Client: What is the most distinctive residue at this site?

Consultant: A phenylalanine on a loop of the target, a tail assembly chaperone from an unclassified Caudoviricetes virus. Its ring lies between a strand and a helix rich in greasy side chains. All structures and binding outcomes here are computational predictions, not measurements.

Client: The target sequence is: MSGAMGRYVAKRVRDLRIVRQCRVHLKREPLEVWIPLFDAWLELWDVYRAVVSFETFTGQTVEHEIPLGPFAGGGLVSRFLVNWNLRAWARELAAERAAERKKKKVYGAWDYQADDL

The starting design, a 63-residue minibinder, is: SRRERLERLLEKYQTRGEAFREWSDRLMNGNPDISPDARRKLLELRAIYDQIIEILREEIAAQ

This is the structural model for those sequences.
Amino acid sequence: MSGAMGRYVAKRVRDLRIVRQCRVHLKREPLEVWIPLFDAWLELWDVYRAVVSFETFTGQTVEHEIPLGPFAGGGLVSRFLVNWNLRAWARELAAERAAERKKKKVYGAWDYQADDL
Amino acid sequence: SRRERLERLLEKYQTRGEAFREWSDRLMNGNPDISPDARRKLLELRAIYDQIIEILREEIAAQ
């Protein structure tokens, strides 16, 4: 399941300095709809998520999911979706860092929050 | 040109997104007991089409 797409996602995570090390895998989820008339499941297609997993300095495993729909083949659309999601995630991490600095200023407390990459 | 290729992609995904939205509306309205998981996946795919369209508009504007 890991392959060219997984390597691409891991590279972008590193390039955006989100975390230093991570593992990436594709999670396949079938889209199925119950049809009451036939008492049966209609199987439409698969949707995918790229799952970025890493460990915090406290040893907890954290997962970040990137919804890709059927676009998991590594083409242009797949890469656009990955880059859009990861840039948003990087911005969220930067905002969390800024908020933590404000808390330190108010009380002078030393902040042991994990370093961002 | 790259701009022209991106514009063709934008038209393609606008059309596909509209068709998918109409199709998924009919599916969900016709099957009100659809599982929450199936509904979630359909709504996520709508959001993905919207994301693709927005990304393409930004790429074209940058040309």

Each step swaps binder residues in the current lead, initially this design. Arg2, in its first helix, has no lasting contact with the target. What would you expect Arg2Tyr to do to binding?

Consultant: Probably strengthen it, so it becomes the current lead. The tyrosine grazes target Phe80, and binder Glu44 now meets target Pro67. An aromatic ring may suit this greasy edge, though the contact is light.

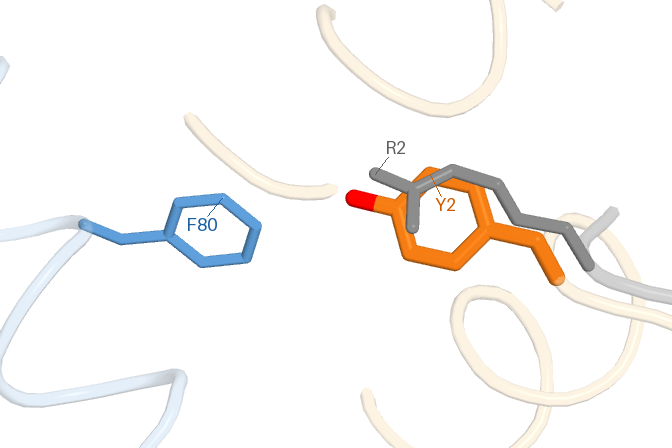
Arg2Tyr beside target Phe80, with the old side chain gray, the new one orange and target residues blue. Here and below, any dashes link polar atoms that lie close in one sampled model; the discussion ignores those that don't recur across predictions.

Client: Ile52, in the second helix, rests against target Phe71, Val77 and Leu81. How does Ile52Val change affinity?

Consultant: Probably raises it, and the swap is kept. Valine reaches the same three residues, while binder Tyr13 loses target Val77 and binder Lys41 loses target Val47. The smaller side chain may fit more comfortably, but the contacts don't explain the gain.

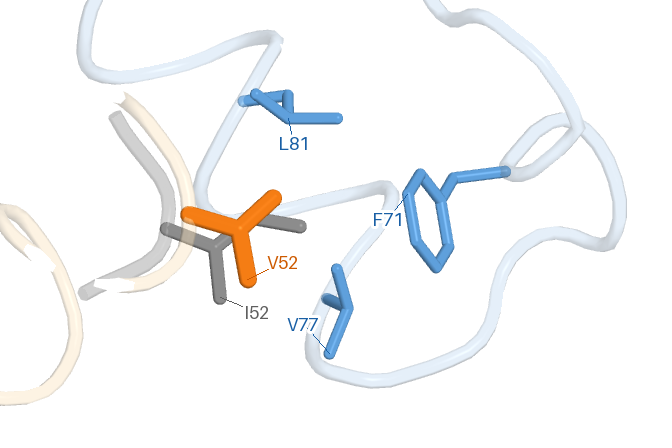
Ile52Val with target Phe71, Val77 and Leu81.

Client: Leu27, in the first helix, touches target Val33. Ile48, in the second, sits among target Pro67, Leu68, Phe71 and Leu81. Is Leu27Ile/Ile48His a gain, a loss or neutral?

Consultant: A large predicted loss, with no reliable bound arrangement. A polar histidine ring seems ill suited to that hydrophobic pocket, though either swap could be responsible.

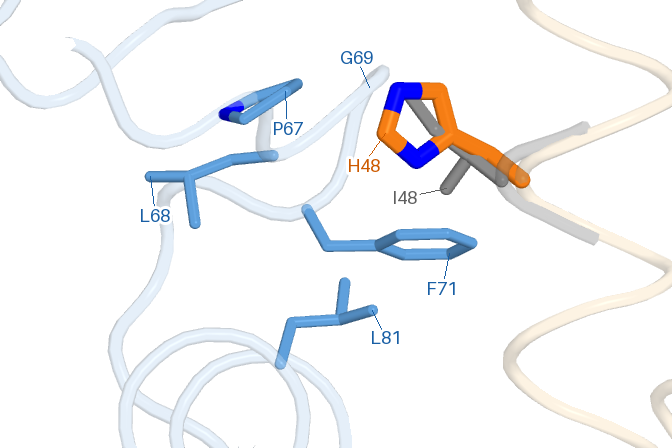
Ile48His with target Pro67, Leu68, Gly69, Phe71 and Leu81.

Client: Ala38 lies against target Val33. Would Ala38Ser loosen the binder's grip?

Consultant: No, the predicted grip stays about the same, and the current lead stands. Serine still touches Val33. The first helix gains contacts with target Leu76 and Val77, while others disappear, including binder Lys41's hydrogen bond to target Pro30. These shifts may cancel out.

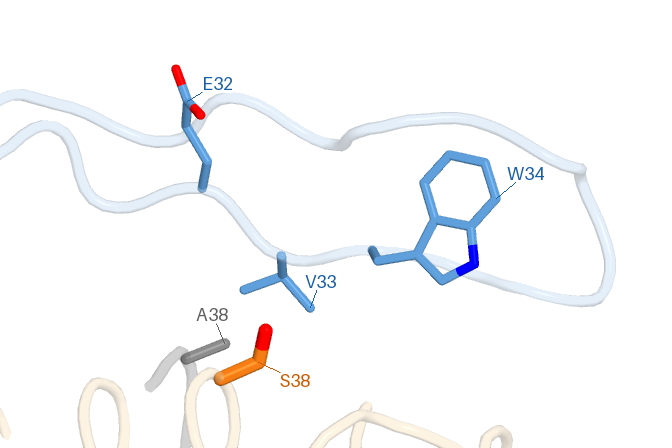
Ala38Ser with target Glu32, Val33 and Trp34.

Client: Glu59, near the end of the second helix, leans on target Phe80. What do you expect from Glu59Ala?

Consultant: Probably much weaker binding. Alanine still touches Phe80, so the contacts don't account for the drop. Glutamate's longer side chain may cover the ring better, or its charge may help the binder's own helix.

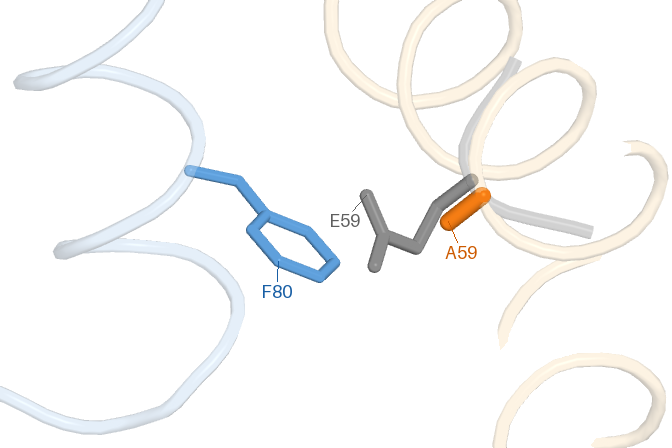
Glu59Ala beside target Phe80.

Client: Lys41, in the second helix, hydrogen-bonds to the backbone of target Pro30 and lies along target Leu31. How does Lys41Val affect affinity?

Consultant: Probably lowers it sharply, and no dependable complex emerges. Valine is short, branched and unable to donate a side-chain hydrogen bond, so it likely cannot replace lysine's long arm and polar tip.

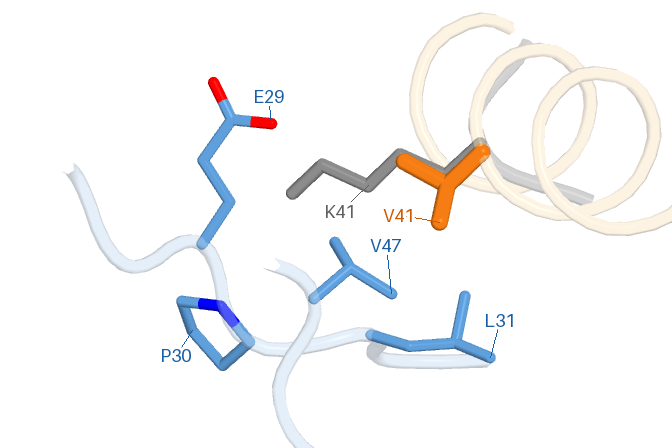
Lys41Val with target Glu29, Pro30, Leu31 and Val47.

Client: Back to Ile48, among target Pro67, Leu68, Phe71 and Leu81. How would you label Ile48Glu?

Consultant: A large predicted loss, leaving the binder without a convincing placement. This swap comes alone, so it implicates position 48 directly. Burying a negative charge among hydrophobic side chains is probably too costly.

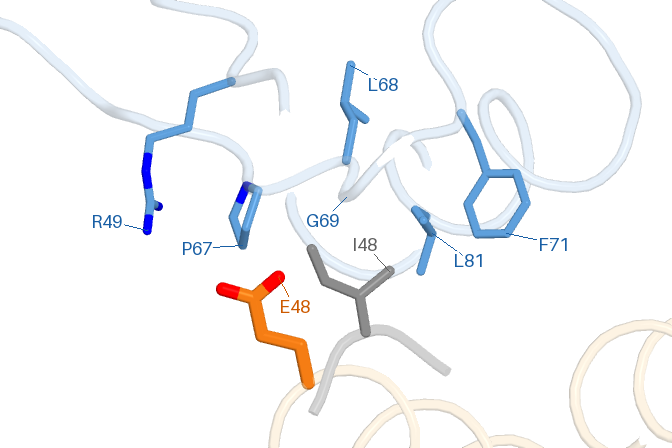
Ile48Glu with target Arg49, Pro67, Leu68, Gly69, Phe71 and Leu81.

Client: Arg5, in the first helix, brushes target Leu76. Gln51, in the second, rests on target Leu81 and Trp84. Would Arg5Leu/Gln51Asn lose grip?

Consultant: Yes, its grip is predicted to loosen. Leu5 still only brushes Leu76, Asn51 hardly reaches its two partners, and binder Val52 loses target Phe71. Asparagine may be too short, although the swaps aren't separated.

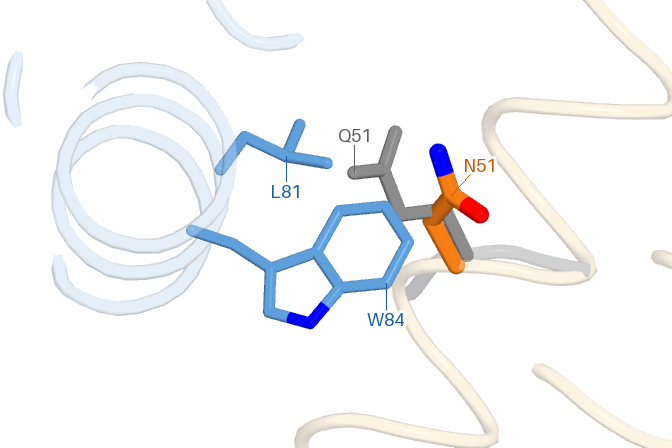
Gln51Asn with target Leu81 and Trp84.

Client: In the first helix, Tyr13 touches target Phe71 and Phe20 touches target Trp45. What should Tyr13Leu/Phe20Tyr do to binding?

Consultant: Probably weaken it greatly. Both new residues keep those partners, but binder Val52 loses Phe71 and binder Glu44 loses target Pro67, despite new contacts elsewhere. Losing the ring at 13 or adding a hydroxyl at 20 could disturb the packing; I can't tell which.

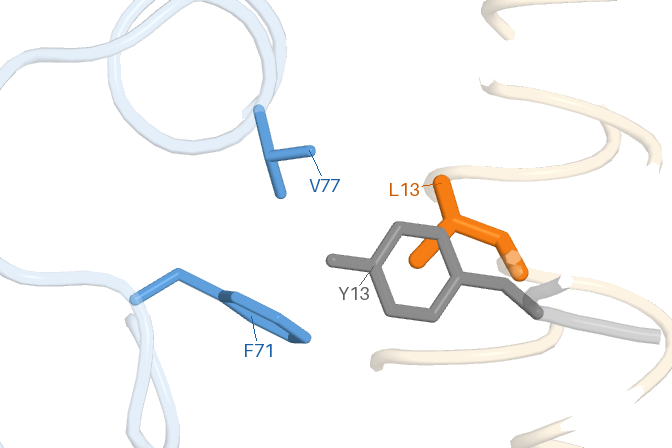
Tyr13Leu with target Phe71 and Val77.

Client: Take Tyr13 alone, still against target Phe71. How does Tyr13Phe change affinity?

Consultant: Probably lowers it. Phenylalanine touches Phe71 and adds target Val77, but binder Val52 again loses Phe71. Only the hydroxyl is removed, so it seems to matter, perhaps by positioning the ring, though it has no evident hydrogen-bond partner on the target.

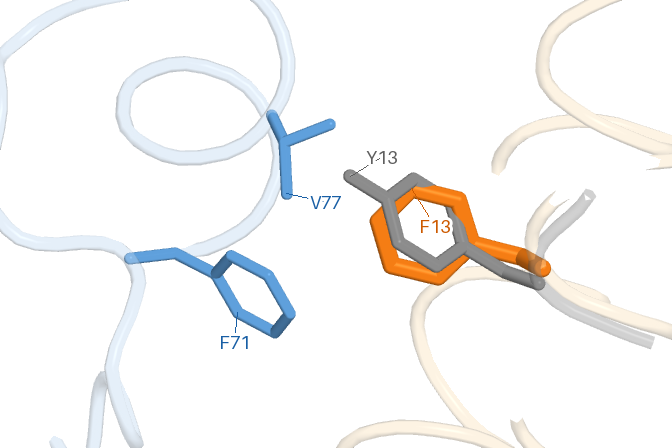
Tyr13Phe with target Phe71 and Val77.

Client: Pro32, in the binder's loop, has no steady partner, and Gln51 rests on target Leu81 and Trp84. Is Pro32Ala/Gln51Leu a gain, a loss or neutral?

Consultant: A predicted gain, and both swaps join the current lead. Ala32 has no steady partner either, while Leu51 keeps both. Binder Asp33 gains target Pro36, binder Leu45 gains target Val47 and Gly69, and binder Ile34 leaves target Val33. Leucine plausibly suits its greasy neighbors better than an amide does, but a more flexible loop could also contribute.

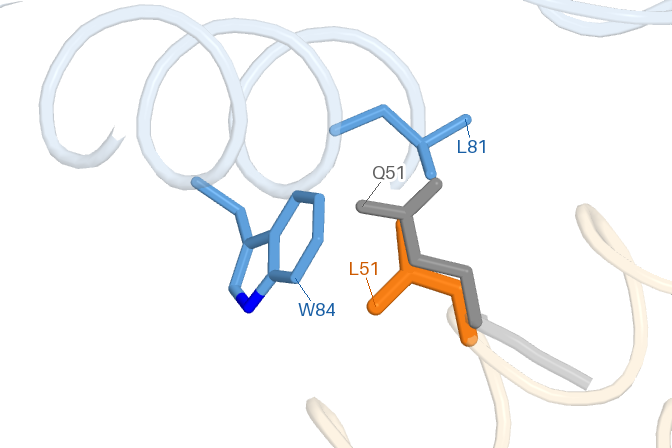
Gln51Leu with target Leu81 and Trp84.

Client: Lys41 still bonds to target Pro30 and touches target Leu31. Would Lys41Phe loosen the grip?

Consultant: Yes, severely, by prediction, with no trustworthy bound structure. A rigid ring offers the backbone no hydrogen bond. Since valine also fares badly, hydrophobic contact alone appears insufficient here.

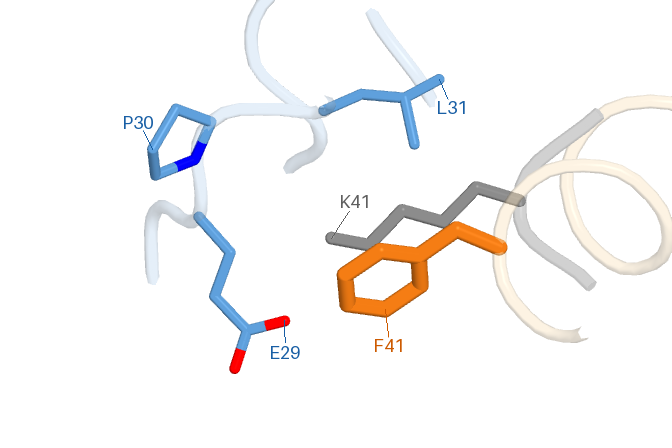
Lys41Phe with target Glu29, Pro30 and Leu31.

Client: Tyr2 now skims target Leu76 and Phe80, while Glu54, in the second helix, has no regular contact. What would Tyr2Arg/Glu54Val do to binding?

Consultant: Probably weaken it. Arg2 skims the same pair, Val54 grazes target Trp84, and binder Ile34 regains target Val33. The result agrees with the earlier preference for tyrosine at 2, but valine is also a poor helix former and may share the blame.

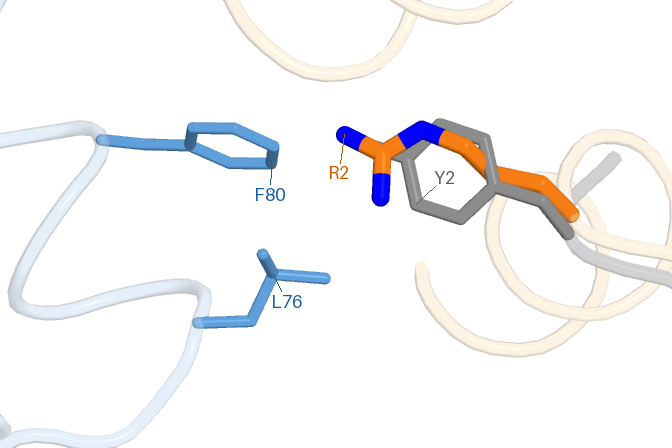
Tyr2Arg with target Leu76 and Phe80.

Client: Asp33, in the binder's loop, touches target Pro36. Leu45, in the second helix, meets target Trp45, Val47 and Gly69. How does Asp33Asn/Leu45Met change affinity?

Consultant: Probably raises it, making this the current lead. Asn33 moves to target Trp34, and Met45 trades Trp45 for target Pro70 while keeping the other two. Binder Lys41 regains target Val47, and binder Tyr49 meets target Phe71. Flexible methionine may follow this surface better, or the uncharged loop residue may help; neither is tested alone.

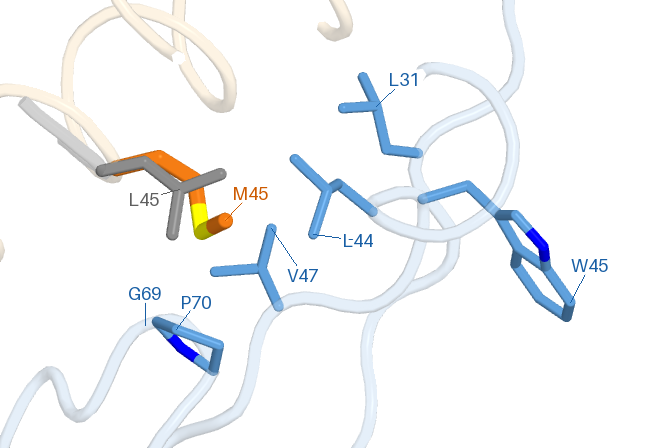
Leu45Met with target Leu31, Leu44, Trp45, Val47, Gly69 and Pro70.

Client: Ile48 now contacts target Pro67, Leu68, Gly69, Phe71 and Leu81. Ile55, two turns along, contacts target Phe80, Leu81 and Trp84. Your label for Ile48Leu/Ile55His?

Consultant: A large predicted loss, with no credible docked position. Histidine brings polarity into a hydrophobic cluster, and leucine branches differently from isoleucine. Either could spoil the fit, so this doesn't show that leucine alone is harmful.

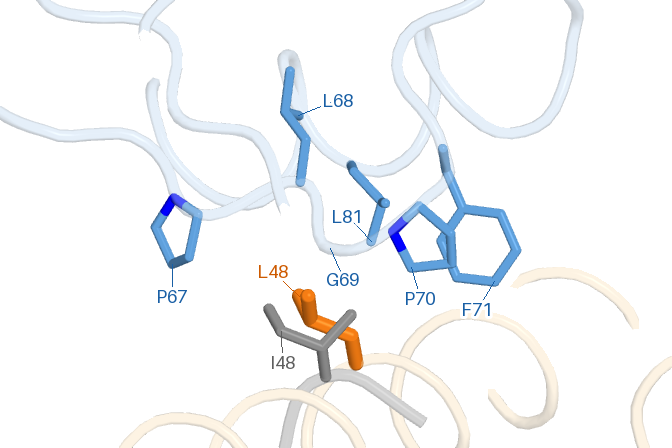
Ile48Leu with target Pro67, Leu68, Gly69, Pro70, Phe71 and Leu81.

Client: Tyr13 lies on target Phe71 and Val77. Lys41 bonds to target Pro30 and touches target Leu31 and Val47. Would Tyr13Arg/Lys41Arg lose grip?

Consultant: Yes, the modelled grip loosens greatly. Arg41 keeps the hydrogen bond and Leu31 but loses Val47, as does binder Met45. Arg13 keeps only Phe71, and binder Arg5 loses target Leu76. A charge at 13 may be unwelcome, or arginine may be too bulky at 41. Keeping the hydrogen bond doesn't rescue the pair.

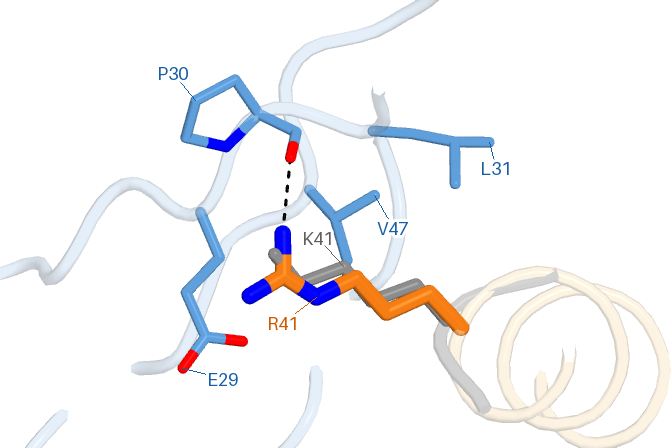
Lys41Arg with target Glu29, Pro30, Leu31 and Val47.

Client: Val52 nestles among target Phe71, Val77 and Leu81. What do you expect Val52Tyr to do to binding?

Consultant: Probably weaken it drastically, as no reliable complex forms in the prediction. Together with valine's advantage over isoleucine, this suggests a cramped space with no room for a ring.

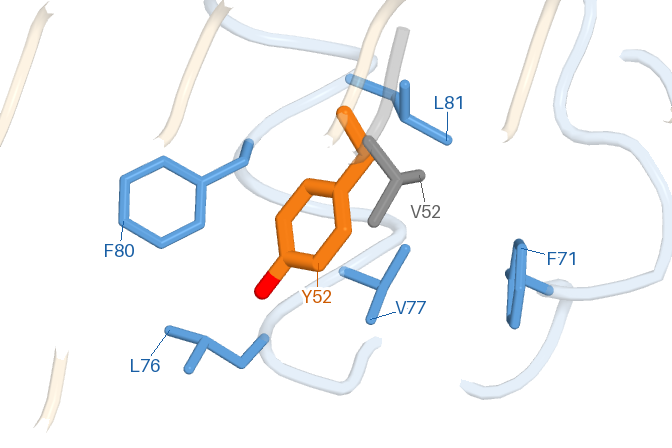
Val52Tyr with target Phe71, Leu76, Val77, Phe80 and Leu81.

Client: In the binder's loop, Asn33 touches target Trp34 and Ile34 has no consistent contact. How does Asn33His/Ile34Val change affinity?

Consultant: Probably leaves it about unchanged, so neither swap is kept. His33 touches Trp34 and adds a backbone-to-backbone hydrogen bond with it, while Val34 grazes target Val33. An extra bond at an exposed edge may bring little, since water can serve the same groups.

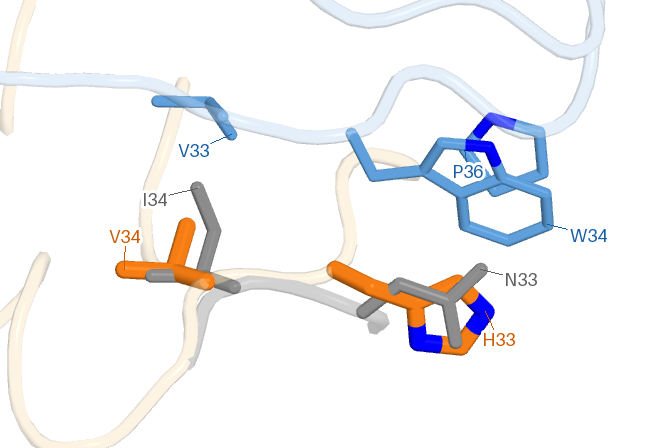
Asn33His/Ile34Val with target Val33, Trp34 and Pro36.

Client: Leu51 sits against target Leu81 and Trp84. Is Leu51Phe a gain, a loss or neutral?

Consultant: A large predicted loss, and the binder's placement becomes uncertain. Phenylalanine is hydrophobic too, so its larger, rigid shape is the likely problem.

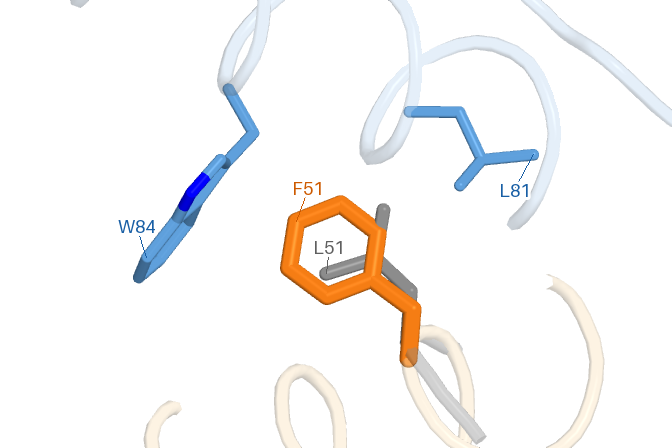
Leu51Phe with target Leu81 and Trp84.

Client: Which design comes out best overall?

Consultant: The current lead, carrying Arg2Tyr/Pro32Ala/Asp33Asn/Leu45Met/Gln51Leu/Ile52Val. It is predicted to bind far better than the start, with a confidently modelled interface. Its sequence is: SYRERLERLLEKYQTRGEAFREWSDRLMNGNANISPDARRKLLEMRAIYDLVIEILREEIAAQ

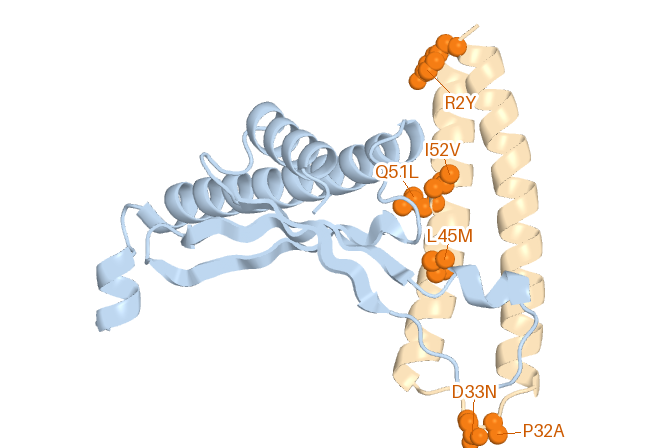
The whole final complex, with the target pale blue, the binder pale orange and side chains that differ from the start as orange spheres.

Client: So what does this target want from a binder?

Consultant: The predictions favor a helix presenting closely fitted aliphatic side chains. That means isoleucine at 48 against the target's Pro67 to Phe71 stretch and Leu81, small valine at 52 beside target Phe71 and Val77, and leucine at 51 and isoleucine at 55 against target Leu81 and Trp84. Methionine at 45 covers target Val47, Gly69 and Pro70, though it and Leu51 each arrive with a second swap.

Around that core, they favor lysine at 41 reaching the target's Pro30 backbone, glutamate at 59 over target Phe80, and tyrosines at 2 and 13. Binder Glu44 forms a salt bridge with target Arg49, but no step tests it. Position 38 and the binder's loop appear more tolerant.

The predictions argue against a charge at 48, aromatic rings at 51 or 52, hydrophobic replacements for Lys41, and trimming Glu59 to alanine or Tyr13 to phenylalanine. They also caution against histidine at 48 or 55, although that evidence comes only from paired swaps.